# Designing an antibody against a Kazal-type inhibitor domain

The target is a Kazal-type serine protease inhibitor domain-containing protein from Cyclobacteriaceae.

Target sequence: MISLVFVSLLFFQCQEEQKPHDCIDQSKINDYGACYDIFAPVCGCDGNTYSNDCYAQNAGVLSFTQGACSEKN

Starting antibody Fv: VH: DVQLVESGGGLVQPGGSRKLSCAASGFTFSKHIMHWVRQAPEKGLEWVAYINKDGNLSYYADTVKGRFTISRDNPKNTLFLQMTSLRSEDTAMYYCARSGRDSRFGYVYMDVWGAGTTVTVSS VL: DIQLTQSPASLAVSLGQRVTISCRASESATRFGKSRMQWYQQKPGQPPKLLIYAASNLYSGVPARFSGSGSGTDFSLNIHPVEEDDIAMYFCQQSDRIPLTFGGGTKLEIK

Predicted starting complex, target first:
């Protein structure tokens, strides 16, 4: 009885976390992390350009490539 | 005491290869961006390469792109520069340099330099 | 890329005088009010030593007769009073963006 309700609530709550293979690891987000402030852009796996790798890492981005994200057609 | 010591320089023929090492001590190596900077005889300073703290992002000057590879071994406190397809223009003193920074404002500056190691590319 | 042009390329002055070395950037090295220009001193046979960071901040242990100023594209290193120990090459360097670049250098001699 309690276990079924608990599982259902966890399933609904996990729906926003249903993208576990998404680029962002919530446990790595550091809103207060100081970064070196050299402009050396990276393209995160989330499609966002970050000013450098430290900013991407503080946003919880799991992978990135060198350079700004290219424009898509 | 904070120290950087370069090694691996020497005489090499054009088209040859050379791997430089930089041994770090007296600070937490893995918390710093590292650089290679070179200076040809009687010339100015040229930034060569940059590697981030984790070693998974590197940038190069256009003059060495595709020929040089910067890498680091954080457990061993060592920075490397693998040089290939060497040219006479690569003849220089090679310095490794640590980035310091003002943590409150994110400013970055090269505050510790090694004494350098010389690479001479000559027939 | 930000190219840095230093002037003069060389100069000789008497002890006690004031020296001003200029560094002009081809693009602004200032973003959001923060200037990312450094000055280094290099004596013969030695590696560079940091003097000034962020345009005007004196690095620890550097004599107060060194000072830096400027923003945007125009930066200066000032030495006053000039002493014998100041015989060296001086380089500006920007860290605003990759690639990092140095000025061509200024040679200071004492008469």
């Amino acid at each position: 009885m309690i276990s079924l309700v608990f599982v259902s609530l966890l399933f609904f709550q996990c729906q926003e976390e249903q993208k576990p293979h998404d680029c962002i690891d919530q446990s790595k987000i550091n809103d207060y992390g100081a970064c070196y402030d050299i402009f050396a852009p990276v393209c995160g796996c989330d499609g966002n350009t970050y000013s450098n790798d430290c900013y991407a890492q503080n946003a919880g981005v799991l992978s990135f490539t060198q350079g700004a994200c290219s424009e898509k057609n | 005491d904070v120290q950087l010591v370069e090694s691996g320089g020497g005489l090499v023929q054009p088209g040859g290869s050379r791997k430089l090492s930089c041994a770090a001590s007296g600070f937490t190596f893995s918390k710093h961006i590292m650089h290679w900077v070179r200076q040809a005889p009687e010339k100015g300073l040229e930034w060569v390469a940059y590697i981030n703290k984790d070693g998974n992002l590197s940038y190069y000057a256009d003059t060495v792109k595709g020929r040089f590879t910067i890498s680091r071994d954080n457990p061993k406190n060592t920075l490397f520069l693998q040089m290939t397809s060497l040219r006479s223009e690569d003849t220089a003193m090679y310095y490794c340099a640590r980035s310091g920074r003002d943590s409150r404002f994110g400013y970055v500056y090269m505050d510790v330099w090694g004494a350098g190691t010389t690479v001479t590319v000559s027939s | 890329d930000i190219q840095l042009t230093q002037s003069p390329a060389s100069l000789a002055v008497s002890l006690g005088q004031r020296v001003t070395i200029s560094c002009r950037a081809s693009e602004s090295a200032t973003r959001f009010g923060k200037s990312r220009m450094q000055w280094y001193q290099q004596k013969p046979g030695q590696p560079p030593k940091l003097l000034i960071y962020a345009a005007s901040n004196l690095y620890s242990g550097v004599p107060a007769r060194f000072s830096g100023s400027g923003s945007g594209t125009d930066f200066s290193l000032n030495i006053h009073p000039v002493e014998e120990d100041d015989i060296a090459m001086y380089f500006c360097q920007q860290s605003d963006r990759i690639p990092l670049t140095f000025g061509g250098g200024t040679k200071l001699e004492i008469k």

None of these antibodies has been made or assayed, so every structure and binding effect is a computed prediction.

## The heavy-chain loops

What does H:R101Y do in CDR-H3? (H: and L: mark the heavy and light chains, each numbered sequentially; unprefixed residues are the target's.) The mutant ranks about level with the starting Fv, which remains the working design. Neither arginine nor tyrosine holds a lasting contact with the target. Elsewhere, H:L57 loses touch with V42 and H:Y59 drops its hydrogen bond to the P41 backbone, at little apparent cost.

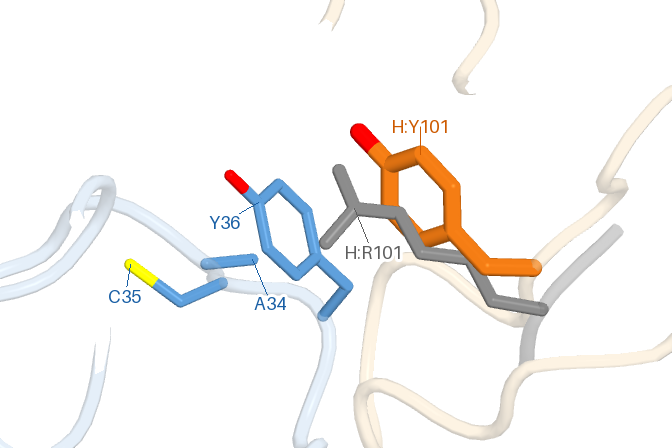
H:R101Y near A34, C35 and Y36, with the old side chain gray, the new one orange and the target's residues blue. Dashes in these pictures mark polar contacts in a single prediction; a bond that most other predictions lack is treated as absent in the text.

How does H:N56D fare in CDR-H2? Predicted binding is essentially unchanged, and the substitution is dropped. The asparagine only grazes F64, so there is little to lose. The aspartate puts a negative charge near the target's D53, but any repulsion is too small to show in the ranking.

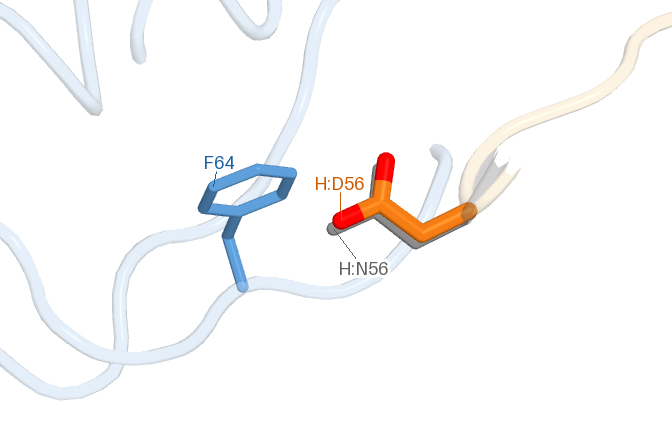
H:N56D beside the target's F64.

What about H:N52G, H:D54N and L:K34R together? This mutant also ties with the working design and is not kept. Glycine gives up the hydrogen bond and snug fit of H:N52 against D53, while H:N54 preserves the hydrogen bond to Q57. L:K34 hardly reaches D37, and its replacement makes no stable contact. The bond to D53 may be dispensable, though the substitutions could be offsetting one another.

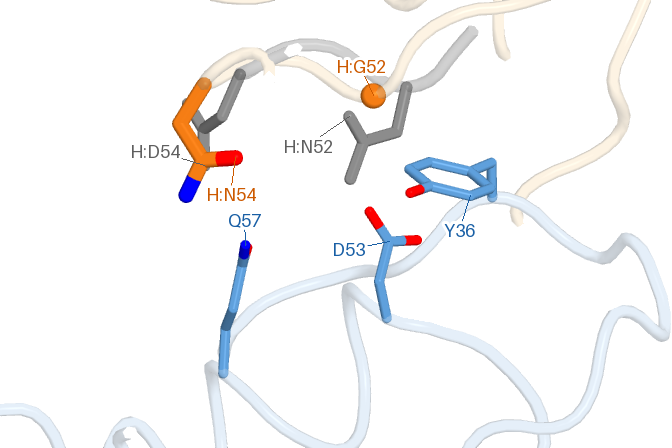
H:N52G and H:D54N with the target's Y36, D53 and Q57.

## The light chain and the target's Y36–F39 stretch

What happens with L:D96L in CDR-L3? It is predicted to weaken binding. L:D96 hydrogen-bonds to F39 backbone to backbone, which leucine could in principle do too, so the contacts don't explain the loss. Perhaps aspartate helps shape the loop, but the mutant cannot be placed on the target reliably enough to tell.

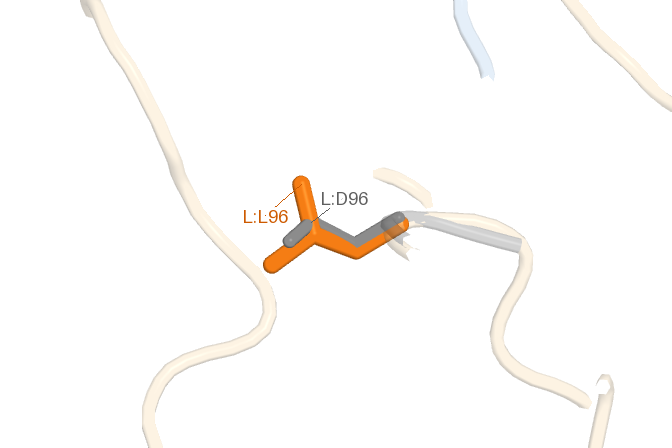
L:D96L, with no target residue close enough to be drawn.

Where does the trio H:I33V, H:G106H and L:D96I land? It ranks lower, and its binding position is uncertain. In the working design, H:I33 rests against Y36 and the backbone of H:G106 pairs with that of D37. Valine has less reach, histidine adds bulk where the chains run close, and L:D96 again turns hydrophobic. Any of these could be responsible.

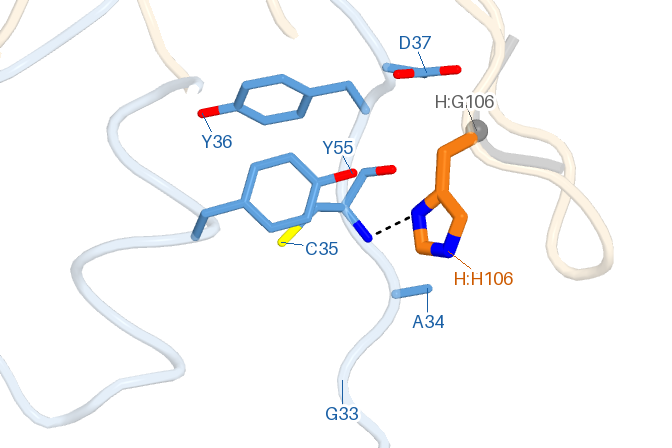
H:G106H among the target's G33, A34, C35, Y36, D37 and Y55.

What is the effect of L:R36G in CDR-L1? The prediction is weaker binding. The arginine lies against D37 and forms a salt bridge with it, and glycine can do neither. The mutant has no dependable modelled pose, but losing that charge pair is a likely cause.

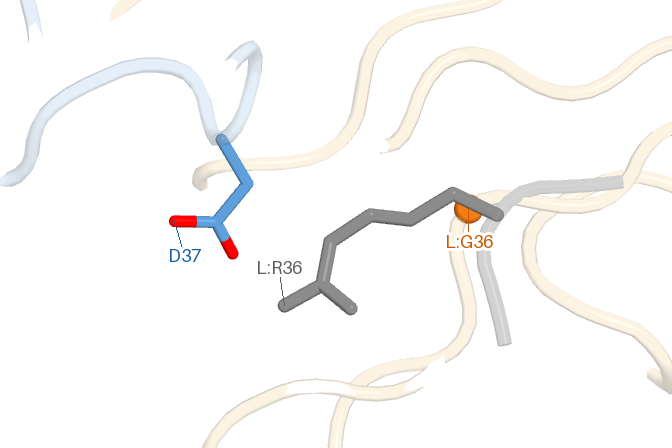
L:R36G next to the target's D37.

And L:R31Y, in the same loop? This mutant ranks lower as well, with no clear placement on the target. L:R31 makes another salt bridge to D37, which a neutral tyrosine cannot supply. The two single substitutions suggest that D37 is best served by both arginines together.

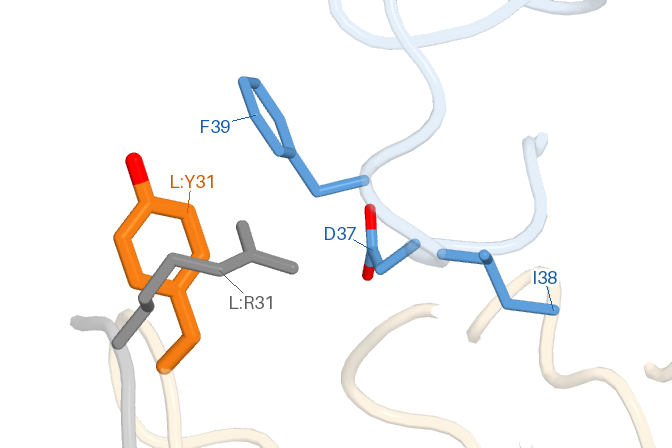
L:R31Y with the target's D37, I38 and F39.

How do H:V108I, L:R31H and L:R97Y work as a set? Together they are predicted to weaken binding, and the complex is too uncertain to read. Histidine is shorter than arginine and mostly uncharged, making it a doubtful partner for D37. But the mutant also enlarges H:V108, which touches Y36 and I38, and replaces L:R97, which leans on F39, so the blame cannot be assigned.

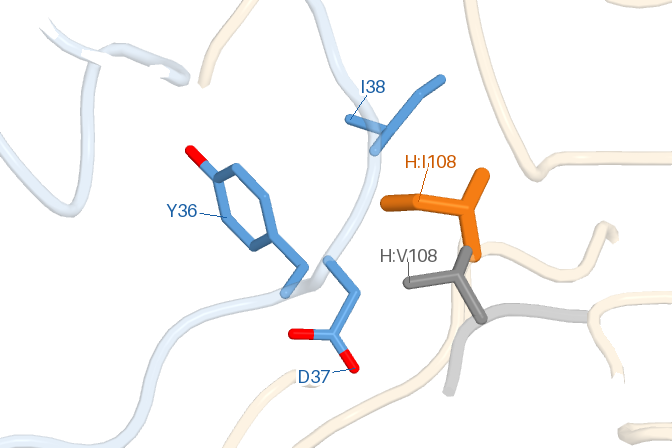
H:V108I alongside the target's Y36, D37 and I38.

## Around Y36, I38 and A40

What comes of H:Y59I in CDR-H2? The ranking barely moves, and the working design stays as it is. Tyrosine hydrogen-bonds to the backbone of A40 and P41 and touches A40 and Q66. Isoleucine keeps only the Q66 contact, and L:I98 also slips away from I38. Those hydrogen bonds seem to add little, perhaps because water can satisfy the same groups.

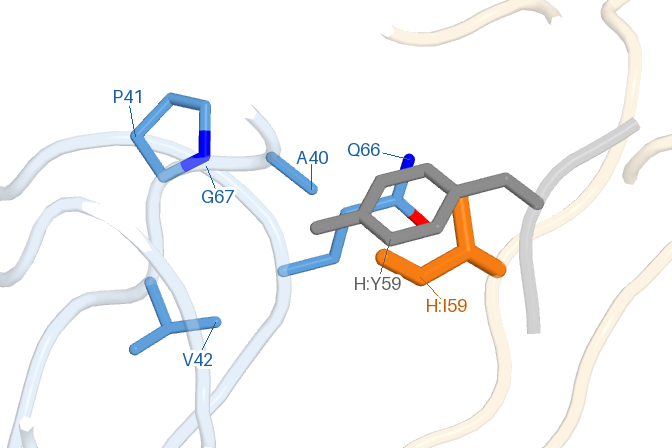
H:Y59I near the target's A40, P41, V42, Q66 and G67.

What if H:Y59K is combined with L:R31Q and L:L100N? The mutant ranks far lower and yields no trustworthy pose. Glutamine removes a positive charge from beside D37, asparagine makes polar a leucine that touches I38, and lysine puts a charge where the tyrosine ring meets A40 and Q66. Each is a plausible cost, but their shares are unknown.

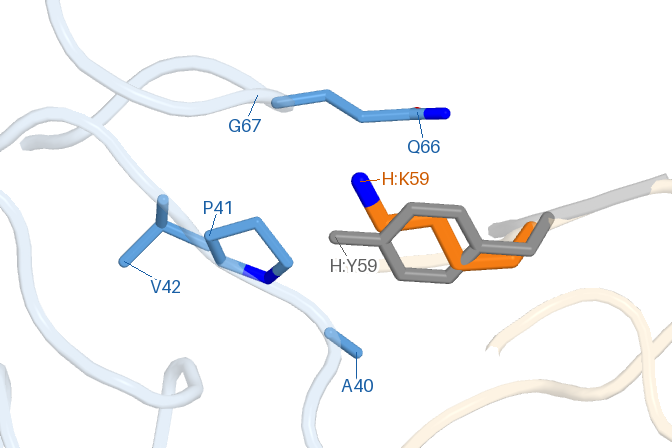
H:Y59K laid onto the earlier design's pose, with the target's A40, P41, V42, Q66 and G67.

What does H:I33A do in CDR-H1? On its own, it is predicted to weaken binding. Isoleucine offers Y36 a hydrophobic surface, and alanine cuts that down to a methyl group. Although the mutant's pose is unresolved, the result suggests that Y36 needs a side chain large enough to reach it.

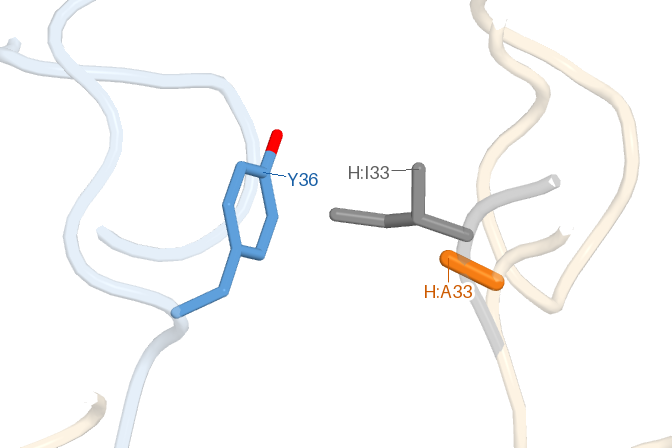
H:I33A beside the target's Y36.

How about H:R101T with L:R31G and L:I98G? Predicted binding is much weaker, and no reliable complex emerges. H:R101 has no firm contact to lose, but the glycines remove a salt bridge to D37 and the side chain that touches I38 and A40. Glycine may also loosen the backbone that L:I98 uses to bond with F39. These losses probably add up, though the mutant cannot separate them.

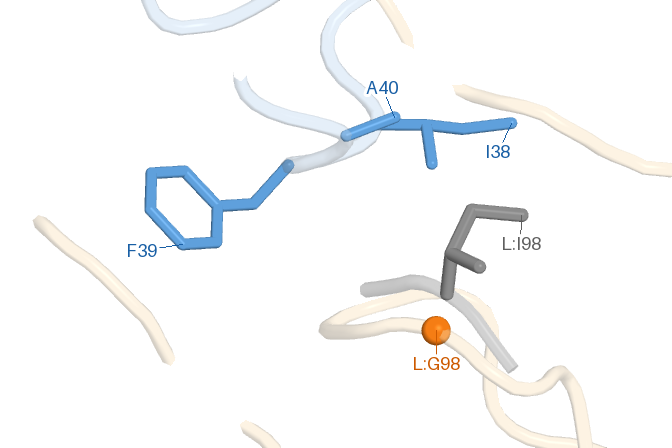
L:I98G laid onto the earlier design's pose, with the target's I38, F39 and A40.

Where do H:Y50W, L:R36A and L:I98V leave the design? They rank it lower, with its placement in doubt. H:Y50 and L:I98 both border I38, and here one grows while the other shrinks. Alanine also removes the L:R36 salt bridge to D37. That might suffice, given L:R36G, so little can be concluded about the other two.

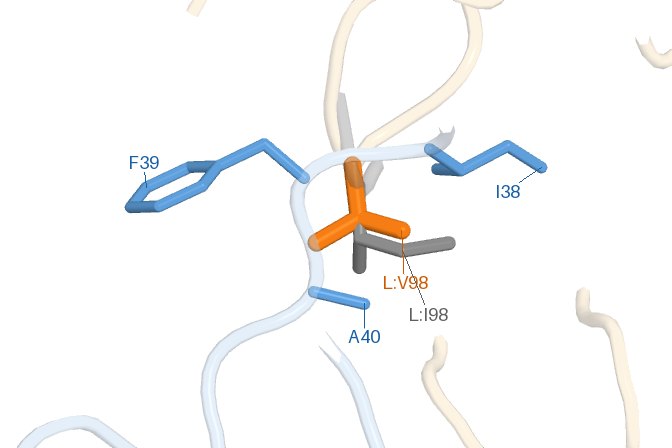
L:I98V with the target's I38, F39 and A40.

## CDR-H3, CDR-H2 and their neighbours

What does H:R101L bring to CDR-H3? It is predicted to strengthen binding, and the mutant becomes the working design. Where arginine has no steady partner, leucine settles against Y36, and L:R36 gains a hydrogen bond to the D37 backbone. Tyrosine makes no such contact from this position, so the gain probably depends on leucine's compact, nonpolar shape and not simply on removing a charge.

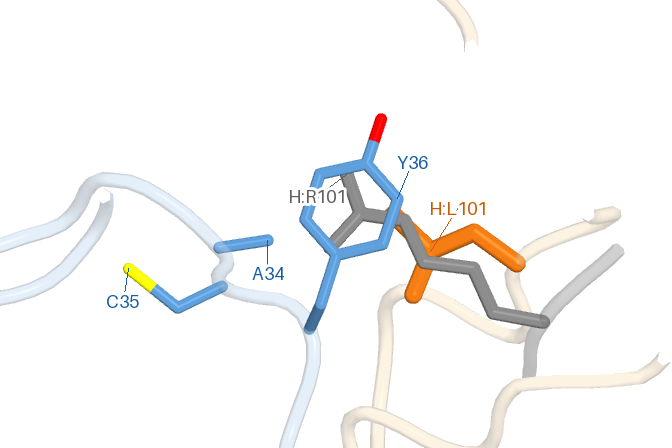
H:R101L near the target's A34, C35 and Y36.

What follows from adding H:K53P, H:D54F and H:Y59I, all in CDR-H2? The mutant ranks higher, and all three are carried forward. Proline keeps the lysine's contact with Y36 and may stiffen the loop. Phenylalanine trades a hydrogen bond to Q57 for close contact with it. H:I59 again touches only Q66, and L:I98 again loses I38. Since H:Y59I alone was neutral, the gain may come from the other two, but neither is tried separately.

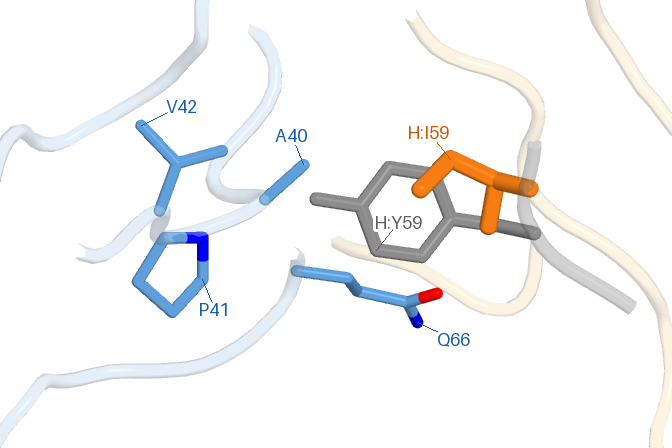
H:Y59I with the target's A40, P41, V42 and Q66.

How does H:S103I perform in CDR-H3? It ranks higher and joins the working design. Serine merely brushes A34, whereas isoleucine sits firmly against it. The larger, nonpolar side chain likely buries more surface and extends the hydrophobic patch around Y36.

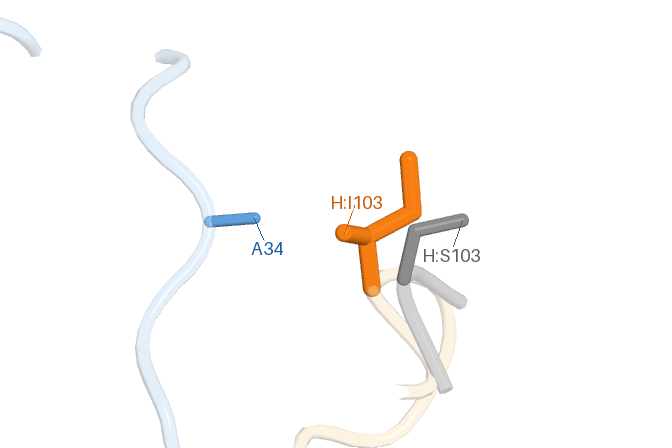
H:S103I beside the target's A34.

What about H:L101Q, H:G106N and L:I98L? They are predicted to weaken binding sharply and are discarded. Glutamine still meets Y36, and H:N106 keeps the D37 backbone pairing while adding a contact and a hydrogen bond with C35. L:L98 touches I38 and A40 but lacks the backbone bond to F39. Elsewhere, H:Y50 leaves I38 to hydrogen-bond with D53, H:I103 loses A34, and L:R31 loses a bond to the D37 backbone. The new contacts apparently fail to repay the old ones, though no single substitution can be blamed.

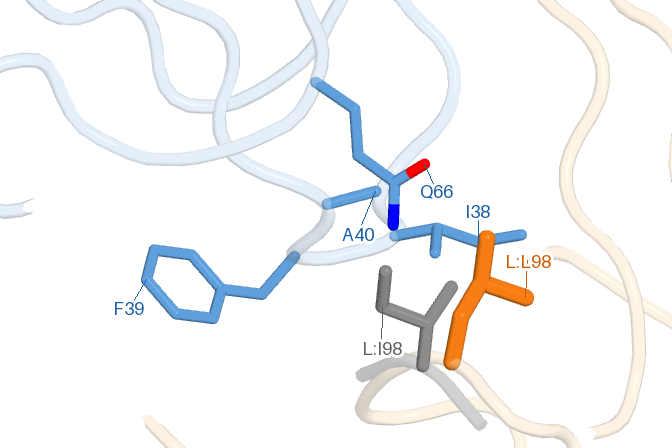
L:I98L among the target's I38, F39, A40 and Q66.

And what does H:V108M do in CDR-H3? The mutant ranks far lower, so valine stays. Methionine touches the same Y36 and I38, but the contacts around it shift: L:L100 meets I38 as H:Y50 loses it, and H:N56 takes over F64 from H:L57. These swaps don't clearly explain so large a drop. One possibility is that the longer, more flexible side chain crowds a space that fits valine.

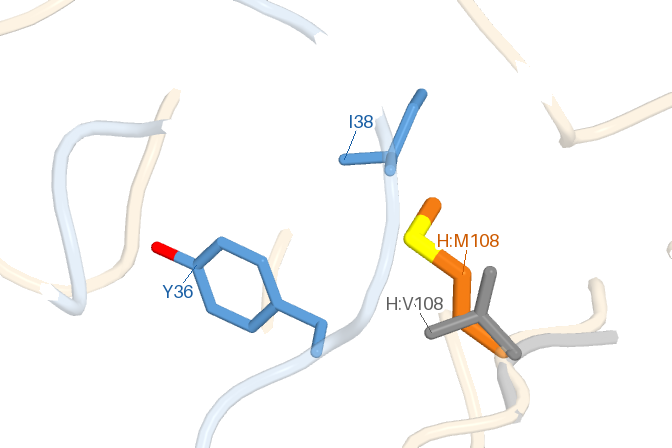
H:V108M with the target's Y36 and I38.

## The whole interface

The best design overall carries H:K53P, H:D54F, H:Y59I, H:R101L and H:S103I, with the light chain unchanged. It ranks far higher than the starting Fv, and its predicted interface is moderately confident.

Final design: VH: DVQLVESGGGLVQPGGSRKLSCAASGFTFSKHIMHWVRQAPEKGLEWVAYINPFGNLSIYADTVKGRFTISRDNPKNTLFLQMTSLRSEDTAMYYCARSGLDIRFGYVYMDVWGAGTTVTVSS VL: DIQLTQSPASLAVSLGQRVTISCRASESATRFGKSRMQWYQQKPGQPPKLLIYAASNLYSGVPARFSGSGSGTDFSLNIHPVEEDDIAMYFCQQSDRIPLTFGGGTKLEIK

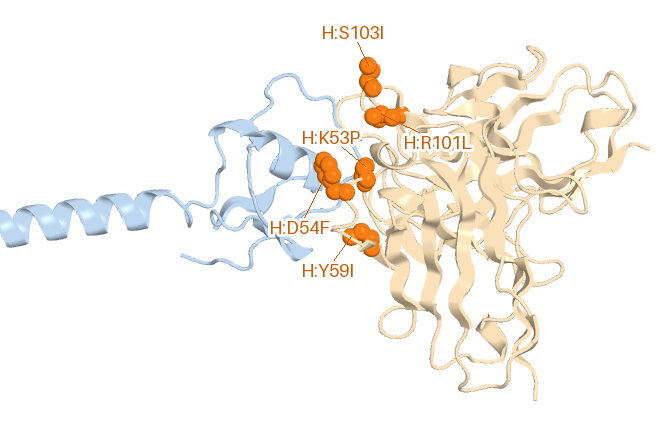
The final complex, with the target pale blue, the binder pale orange and the side chains that differ from the start as orange spheres.

## What this target wants from a binder

The predictions favor a binder that grips the loop from A34 to A40. Around Y36 they favor aliphatic side chains: H:I33, H:L101 and H:V108, with H:P53 alongside and H:I103 covering A34. Size matters here, since alanine at H:33 and methionine at H:108 both rank lower, and tyrosine at H:101 adds nothing.

At D37 they favor positive charge from both L:R31 and L:R36. Every mutant that replaces either arginine ranks lower. The loop's backbone is also held by hydrogen bonds, from H:G106 to D37 and from L:D96 and L:I98 to F39. Hydrophobic replacements for L:D96 are best avoided. H:G106 and L:I98 look worth keeping, as do H:Y50 against I38 and L:R97 against F39, although these are only ever changed in combination.

CDR-H2, where it faces D53, Q57, F64 and Q66, appears more forgiving. It tolerates isoleucine at H:59, and the top-ranked design has phenylalanine against Q57. Overall, the predictions favor preserving the salt bridges and backbone pairing while adding well-fitted nonpolar contact where a side chain makes little or none.